# Reading a minibinder interface on an SRPBCC family protein

The target is an SRPBCC family protein from a bacterium in the Burkholderiales, and the sequence used here may be a single domain of it. The binding site is a largely hydrophobic patch of helix and neighbouring loop, with a few positively charged side chains. An 81-residue helical minibinder meets it with its first and third helices.

Target sequence: MTTADALPACRARRHDVTVVQEALLPGSPAEVFDYIAGEGVLPELLTGYGPLPAVTGTSGVSGPWSVPGSQRVVHTADGHTLHEQVLVYERPRRFAYRLWGFSHPLLRRLADGGGGDWVFSEAAGATHVRWAYTFSTGSRLKSWPLALMARWLWTGYMRTCLDNARRIRSAS

Starting binder: DEEEEEQREVIAVILLALLAVFAIEDAVDNNDSGDDVREARRLIRLGQRKLDKSDMPKEEKREMREPFDRAERLLDRAERR

This is the structural model for those sequences.
Amino acid sequence: MTTADALPACRARRHDVTVVQEALLPGSPAEVFDYIAGEGVLPELLTGYGPLPAVTGTSGVSGPWSVPGSQRVVHTADGHTLHEQVLVYERPRRFAYRLWGFSHPLLRRLADGGGGDWVFSEAAGATHVRWAYTFSTGSRLKSWPLALMARWLWTGYMRTCLDNARRIRSAS
Amino acid sequence: DEEEEEQREVIAVILLALLAVFAIEDAVDNNDSGDDVREARRLIRLGQRKLDKSDMPKEEKREMREPFDRAERLLDRAERR
């Protein structure tokens, strides 16, 4: 009976900005979940979009990535880092995480944290995924450029990720 | 071509908004910074001009422009002190 009440790390605070992308991916919900929530998948999927850098790897994992509470450091191609923690791991239906500690000077100044929430459901021989991404800020003023960035840049970053996933899963 | 140009315009607008907000924050933190306020106002007007000249759909331009107008009003109040 656990709700997603700690959901996602970007939890609804004073000023949250959320964007959503959806896609159909080949495979069952369990297969797609295992791929998306895989510990090593980020560099294949987050390949960059405009000024938003690719993910190059992760380090410092504190525990199994299938266990809520496990943390790691994510590295991006621009030399910056951020922390990530699994919040929800409900195979095959839901995977959620939070992000914080952005080292990028613009992002660090703009947002207090972020997080993603993936929901997977069966769709006629494939899997429908819904990916909600939330950024949090304690400043109403900062929510404005954050919303612009999220709507016009971050959605492209997410779309690129989903397009990569579809391409890779379709080739197998 | 036109897609790449629109993306560059969007990136520029976002950067101008971000820098303007940072300048406003700096003005507040510095307590009395005419330079920071002038820079914020300059960035806001650049963003407004960029949006007005953009090929983006009219409704999107309006939505993106409104926060710049709000920020300008904030600065007007701050300088009236």
């Amino acid at each position: 009976m656990t709700t997603a009440d700690a959901l996602p790390a970007c939890r609804a605070r004073r000023h949250d900005v959320t964007v959503v992308q959806e896609a159909l991916l080949p495979g069952s919900p369990a297969e797609v979940f295992d791929y998306i929530a895989g510990e090593g998948v980020l560099p294949e999927l987050l390949t960059g979009y405009g000024p938003l850098p690719a993910v190059t790897g992760t380090s410092g994992v504190s525990g199994p990535w299938s266990v809520p509470g496990s943390q790691r450091v994510v590295h991006t191609a621009d030399g910056h880092t951020l922390h990530e923690q699994v919040l929800v791991y409900e195979r095959p239906r839901r995977f959620a995480y939070r992000l914080w500690g952005f080292s990028h000077p613009l992002l660090r100044r703009l947002a207090d944290g972020g997080g993603g929430d993936w929901v997977f459901s069966e769709a006629a021989g494939a899997t429908h995924v819904r990916w909600a991404y939330t950024f949090s800020t304690g400043s109403r003023l900062k929510s404005w450029p954050l919303a612009l960035m999220a709507r016009w840049l971050w959605t492209g970053y997410m779309r690129t990720c989903l397009d990569n996933a579809r391409r890779i899963r379709s080739a197998s | 071509d036109e897609e790449e140009e629109e993306q560059r315009e969007v990136i520029a607008v976002i950067l101008l908004a971000l820098l303007a907000v940072f300048a406003i924050e700096d003005a507040v933190d510095n307590n009395d910074s005419g330079d920071d306020v002038r820079e914020a106002r300059r960035l806001i007007r650049l963003g407004q001009r960029k949006l007005d000249k953009s090929d983006m759909p009219k409704e999107e331009k309006r939505e993106m422009r409104e926060p710049f107008d709000r920020a300008e009003r904030l600065l007007d109040r701050a300088e009236r002190r």

All the structures and binding outcomes here are computed, and none has been measured. Each design mutates the baseline, meaning the best binder so far, and is compared with it.

## 1. Met64Glu

Met64, on the binder's third helix, rests against the target's Leu148 and Trp152. Does predicted binding get worse or better with Met64Glu?

Much worse. The model cannot place the variant with confidence, so there are no new contacts to read. A charged carboxylate is probably a poor substitute for methionine against these greasy side chains.

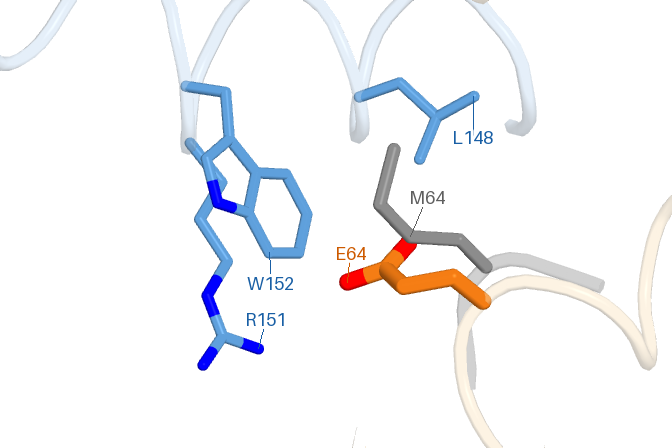
Met64Glu laid onto the earlier pose near Leu148, Arg151 and Trp152, with the old side chain gray, the new one orange and the target's residues blue. The close-ups each come from a single predicted structure, whose polar contacts are dashed; the discussion ignores those that don't recur across predictions.

## 2. Leu18Tyr

Leu18, midway along the binder's first helix, touches the target's Leu110 and Pro145. Is binding lost with Leu18Tyr?

Yes, predicted binding declines steeply, and again no reliable pose emerges. Tyrosine's long, rigid ring may be too much for a space that accommodates leucine.

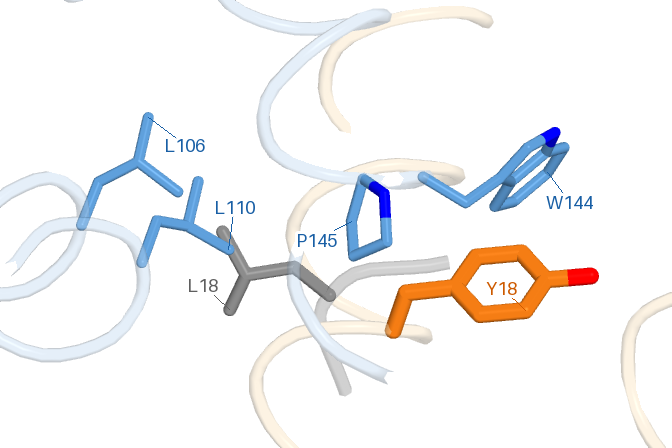
Leu18Tyr with the target's Leu106, Leu110, Trp144 and Pro145.

## 3. Ile24Phe

Farther along that helix, the binder's Ile24 lies against the target's Leu141. Does Ile24Phe improve binding?

No, it makes predicted binding far worse. Phenylalanine still reaches Leu141, so the contacts don't explain the drop, though a flat ring may fit less comfortably than a compact, branched side chain.

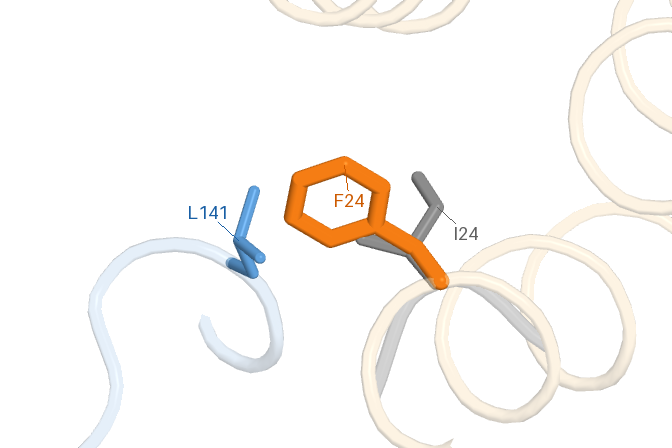
Ile24Phe beside the target's Leu141.

## 4. Phe68Leu

Phe68, on the binder's third helix, meets the target's Trp144. Would you keep Phe68Leu or drop it?

Drop it, because modelled binding suffers badly and the pose becomes uncertain. Leucine is hydrophobic too, so the ring's size or shape presumably matters, either against Trp144 or in supporting the binder's own helices.

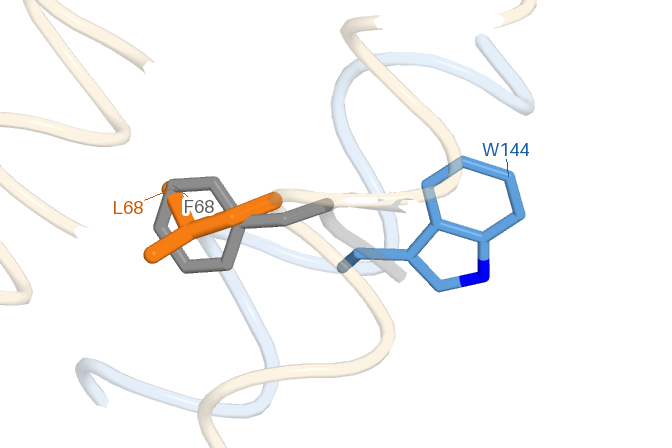
Phe68Leu beside the target's Trp144.

## 5. Ile14Trp

The binder's Ile14, in the first helix, nestles among the target's Leu148, Met149 and Leu153. What's the verdict on Ile14Trp?

Strongly unfavourable, with much weaker predicted binding. Tryptophan keeps those neighbours and also touches Pro145, forming a hydrogen bond to its backbone. But the pose shifts, and the binder's Ile11 loses Leu153. The bulky ring seems to gain its contacts at the expense of the overall fit.

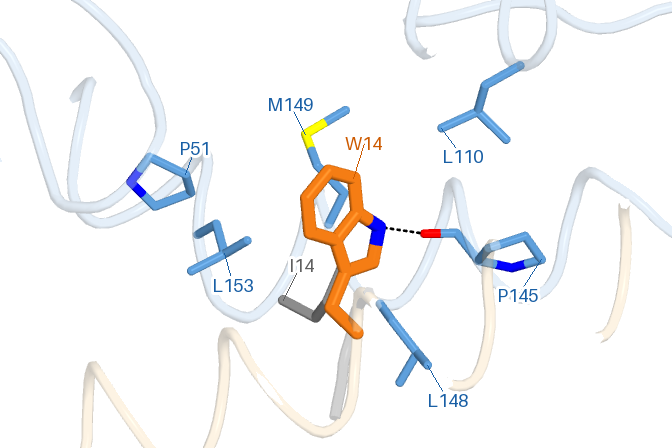
Ile14Trp, with the old binder laid onto the new pose, near the target's Pro51, Leu110, Pro145, Leu148, Met149 and Leu153.

## 6. Gln7Phe

Early in the first helix, the binder's Gln7 forms a hydrogen bond with the target's Tyr49. How does predicted affinity change with Gln7Phe?

It rises, and this design becomes the baseline. The ring lies against Tyr49, Gly50 and Leu153, and covering that surface is likely worth more than the hydrogen bond. Elsewhere, the binder's Pro67 gains Leu148 and its Arg70 gains Trp144, while Ile11 lets go of Leu153 and Ala17 and Val21 leave Trp144.

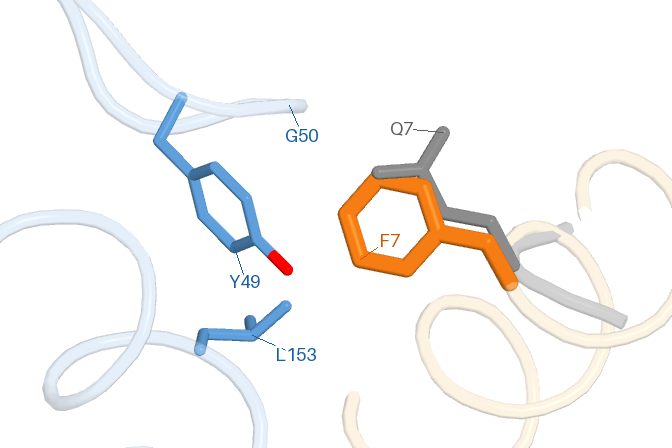
Gln7Phe, with the old binder laid onto the new pose, near the target's Tyr49, Gly50 and Leu153.

## 7. Glu25Ser

Glu25, late in the binder's first helix, forms salt bridges with the target's Arg109 and Lys142. Is binding expected to get worse or better with Glu25Ser?

Far worse. Serine, short and uncharged, gives up the salt bridges and only grazes Leu141. The pose shifts, and the binder's Phe22 loses its hold on Arg109. Despite some new hydrophobic contacts elsewhere, the charge pairing appears necessary to anchor this end of the helix.

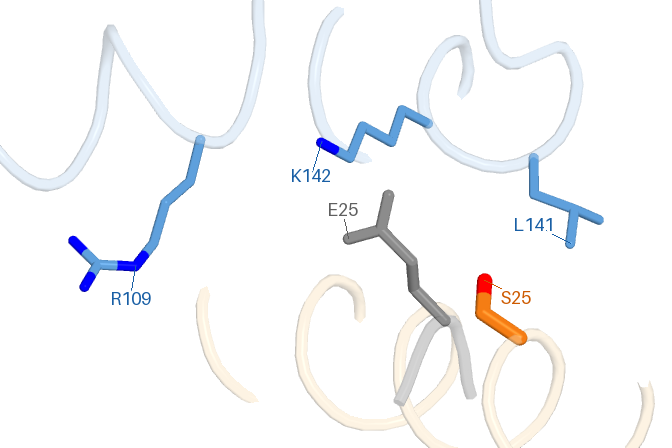
Glu25Ser with the target's Arg109, Leu141 and Lys142.

## 8. Leu18Ile

Back at binder position 18, leucine touches the target's Leu110 and Pro145. Is binding lost with Leu18Ile?

No, the prediction shows a gain, and Ile18 joins Phe7 in the baseline. Isoleucine keeps Leu110 but no longer reaches Pro145, so the contacts alone don't account for the improvement. Together with the tyrosine result, it suggests a snug space that is sensitive to shape.

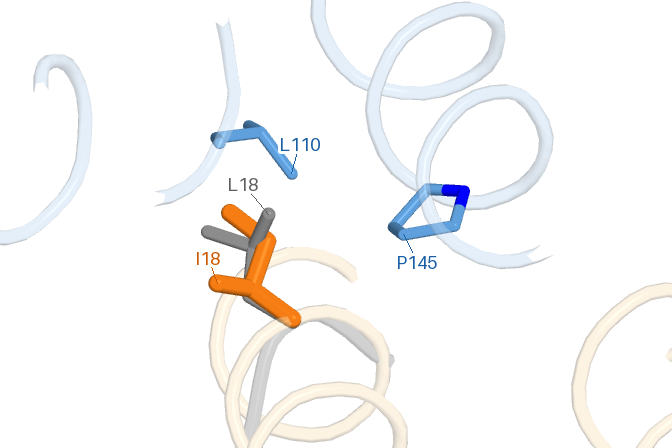
Leu18Ile between the target's Leu110 and Pro145.

## 9. Val21Ala

Val21, in the binder's first helix, contacts the target's Leu141, Lys142 and Pro145. Does Val21Ala improve binding?

No, the predicted effect is roughly neutral, so valine stays. Alanine retains only Pro145. Meanwhile the binder's Ala17 picks up Trp144 and Pro145, and Phe68 touches Trp144 as Arg70 leaves it. This rearrangement may offset the smaller side chain.

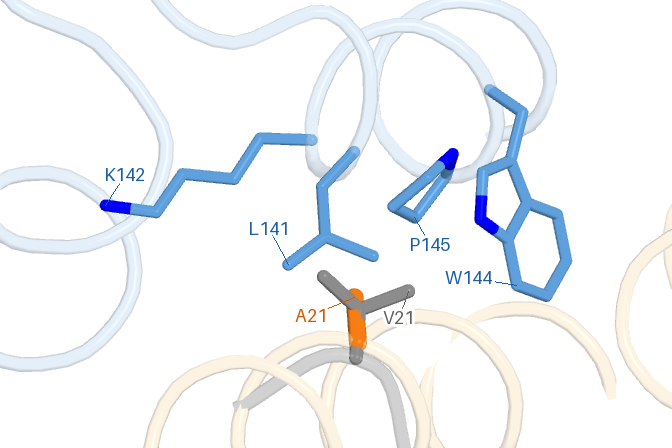
Val21Ala with the target's Leu141, Lys142, Trp144 and Pro145.

## 10. Leu46Ala

Leu46 sits on the binder's second helix and has no lasting contact with the target. Would you keep Leu46Ala or drop it?

Either way, computed binding hardly shifts, and the baseline keeps leucine. Alanine makes no steady contact either, as suits a position away from the interface.

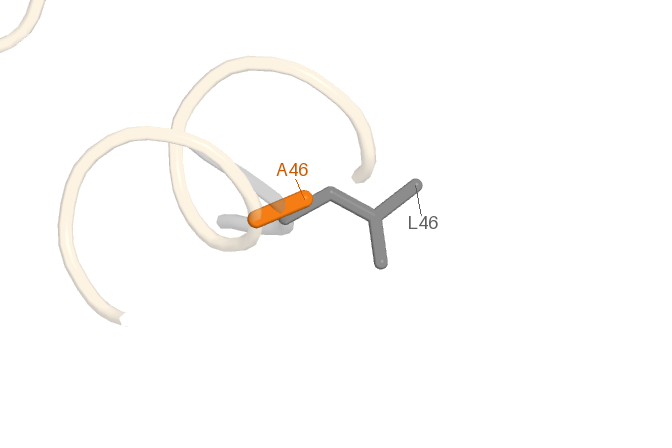
Leu46Ala, with no target residue close enough to draw.

## 11. Ile11Val

The binder's Ile11, a turn along from Phe7, leans on the target's Pro51. What's the verdict on Ile11Val?

Neutral, with predicted binding about the same, so the baseline stands. Valine still touches Pro51, and Phe7 now reaches it too. Isoleucine's extra carbon appears dispensable.

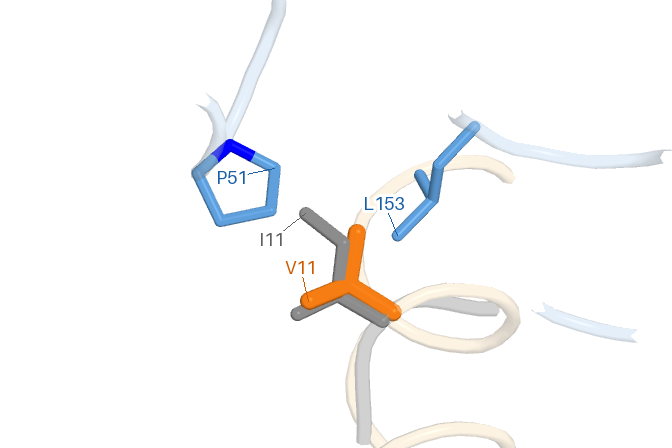
Ile11Val near the target's Pro51 and Leu153.

## 12. Phe22Tyr

Phe22, in the binder's first helix, sits against the target's Leu106, Arg109 and Leu110, with a backbone hydrogen bond to Arg109. What happens to predicted affinity with Phe22Tyr?

It falls sharply. Tyrosine only brushes Arg109 and Lys142, and the salt bridges from the binder's Glu25 and Asp26 disappear. The added hydroxyl probably cannot be accommodated here and unsettles the charged cluster next door.

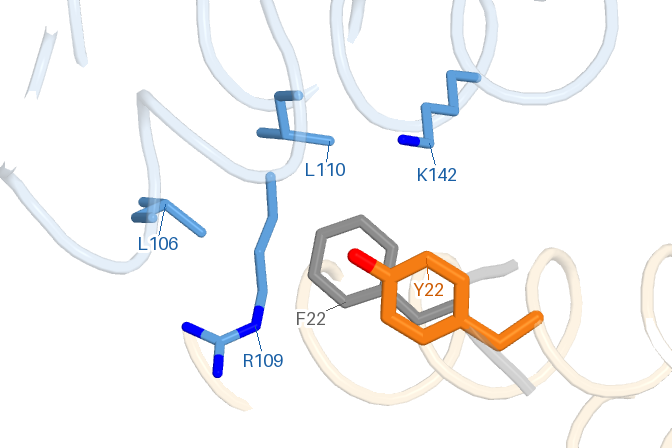
Phe22Tyr with the target's Leu106, Arg109, Leu110 and Lys142.

## 13. Phe22Leu/Arg70Lys/Arg81Gln

The binder's Phe22 has those same contacts, its third-helix Arg70 rests on the target's Trp144, and its terminal Arg81 has no steady partner. Does binding get worse or better with Phe22Leu/Arg70Lys/Arg81Gln?

Most likely neither, according to the model, and none of these mutations is carried forward. Leu22 loses Leu106 and Leu110 but keeps its contact and backbone hydrogen bond with Arg109. Lys70 still meets Trp144, and Gln81 just skims the target's Met1. Preserving the Arg109 interaction may be what separates leucine from tyrosine, though the accompanying mutations could mask a cost.

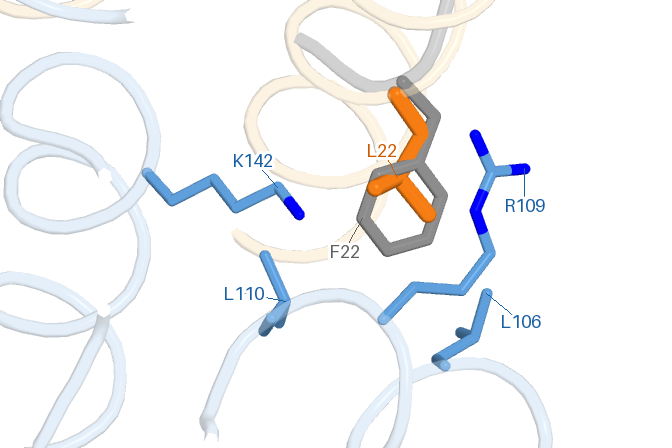
Phe22Leu with the target's Leu106, Arg109, Leu110 and Lys142.

## 14. Phe7His/Leu19Tyr/Arg70Val

The binder's Phe7 covers the target's Tyr49, Gly50 and Leu153, and Arg70 touches Trp144. Leu19, in the first helix, makes no regular contact. Is binding lost with Phe7His/Leu19Tyr/Arg70Val?

Yes, predicted binding declines. His7 keeps only a faint touch on Tyr49, and Val70 falls away from the target, although Tyr19 reaches Leu106. A more polar ring at position 7 is a plausible cause, but the blame cannot be pinned on one mutation.

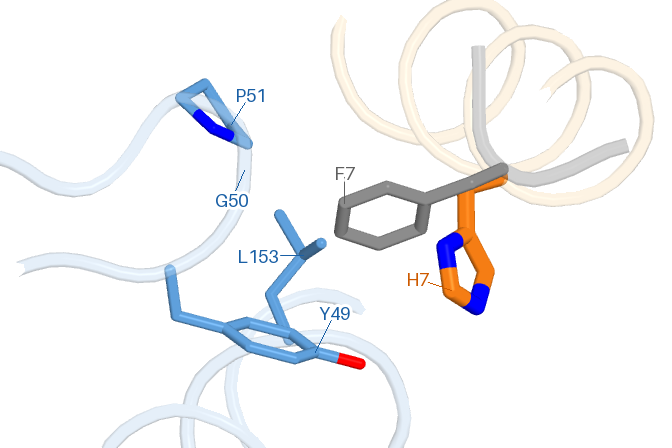
Phe7His with the target's Tyr49, Gly50, Pro51 and Leu153.

## 15. Ile11Val/Pro67Val/Leu74Val

The binder's Ile11 touches the target's Pro51. On the third helix, Pro67 meets Trp144, while Leu74 has no consistent partner. Does Ile11Val/Pro67Val/Leu74Val improve binding?

Yes, predicted binding improves, and all three mutations enter the baseline. Val11 keeps Pro51, Val67 contacts Trp144 and Leu148, and Val74 reaches Leu141 and Trp144. The binder's Phe7 adds Pro51 and Glu63 adds Leu148, while Val10 loses Trp152.

Ile11Val was neutral alone, which points toward the third helix. Replacing proline restores a backbone NH and may let that helix sit better, but the shares of Val67 and Val74 cannot be separated.

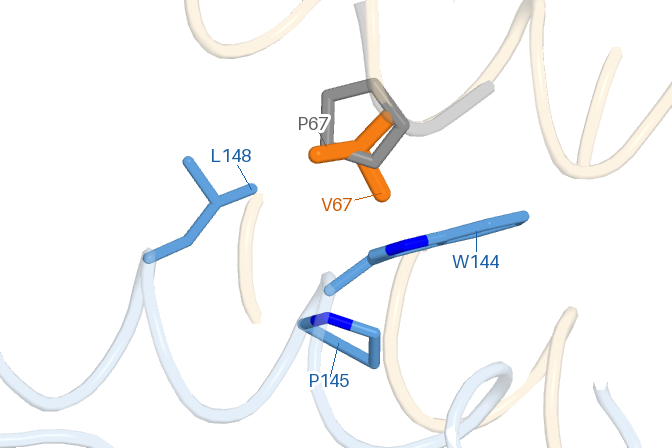
Pro67Val with the target's Trp144, Pro145 and Leu148.

## What this target wants

The best design overall carries Gln7Phe/Ile11Val/Leu18Ile/Pro67Val/Leu74Val. Its modelled interface is confident, and it is predicted to bind far better than the starting binder.

Final binder: DEEEEEFREVVAVILLAILAVFAIEDAVDNNDSGDDVREARRLIRLGQRKLDKSDMPKEEKREMREVFDRAERVLDRAERR

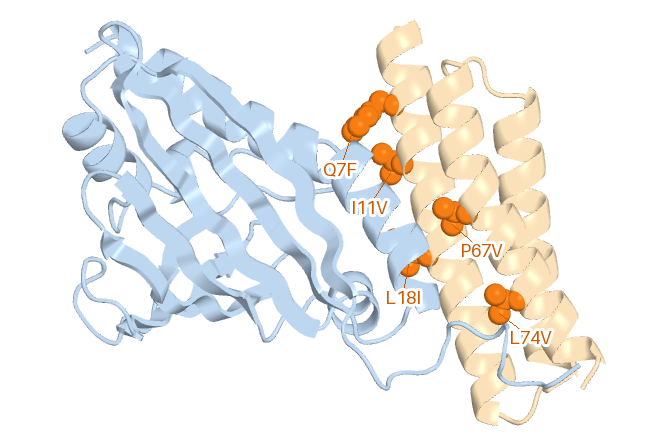
The final complex, with the target pale blue, the binder pale orange and the side chains that differ from the start as orange spheres.

Along the binder's first helix, the predictions favor phenylalanine at position 7, over the target's Tyr49 loop and Leu153, followed by compact isoleucines at 14, 18 and 24. Positions 11 and 21 tolerate smaller side chains. Phe22 and the acidic Glu25 and Asp26 hold the region around the target's Arg109, with Glu25 also pairing with Lys142. Leucine may serve at 22, and Asp26 is untested.

On the third helix, the predictions favor keeping Met64 against the target's Leu148 and Trp152, and keeping Phe68, even though it has no steady target contact in the final model. Valines at 67 and 74, introduced together, flank Trp144, while the untested Glu63 pairs with Arg151.

The predictions argue against large aromatics at binder positions 14, 18 and 24, a hydroxyl on the ring at 22, a negative charge at 64, and losing the one at 25. A close fit with intact salt bridges appears to matter more than extra bulk.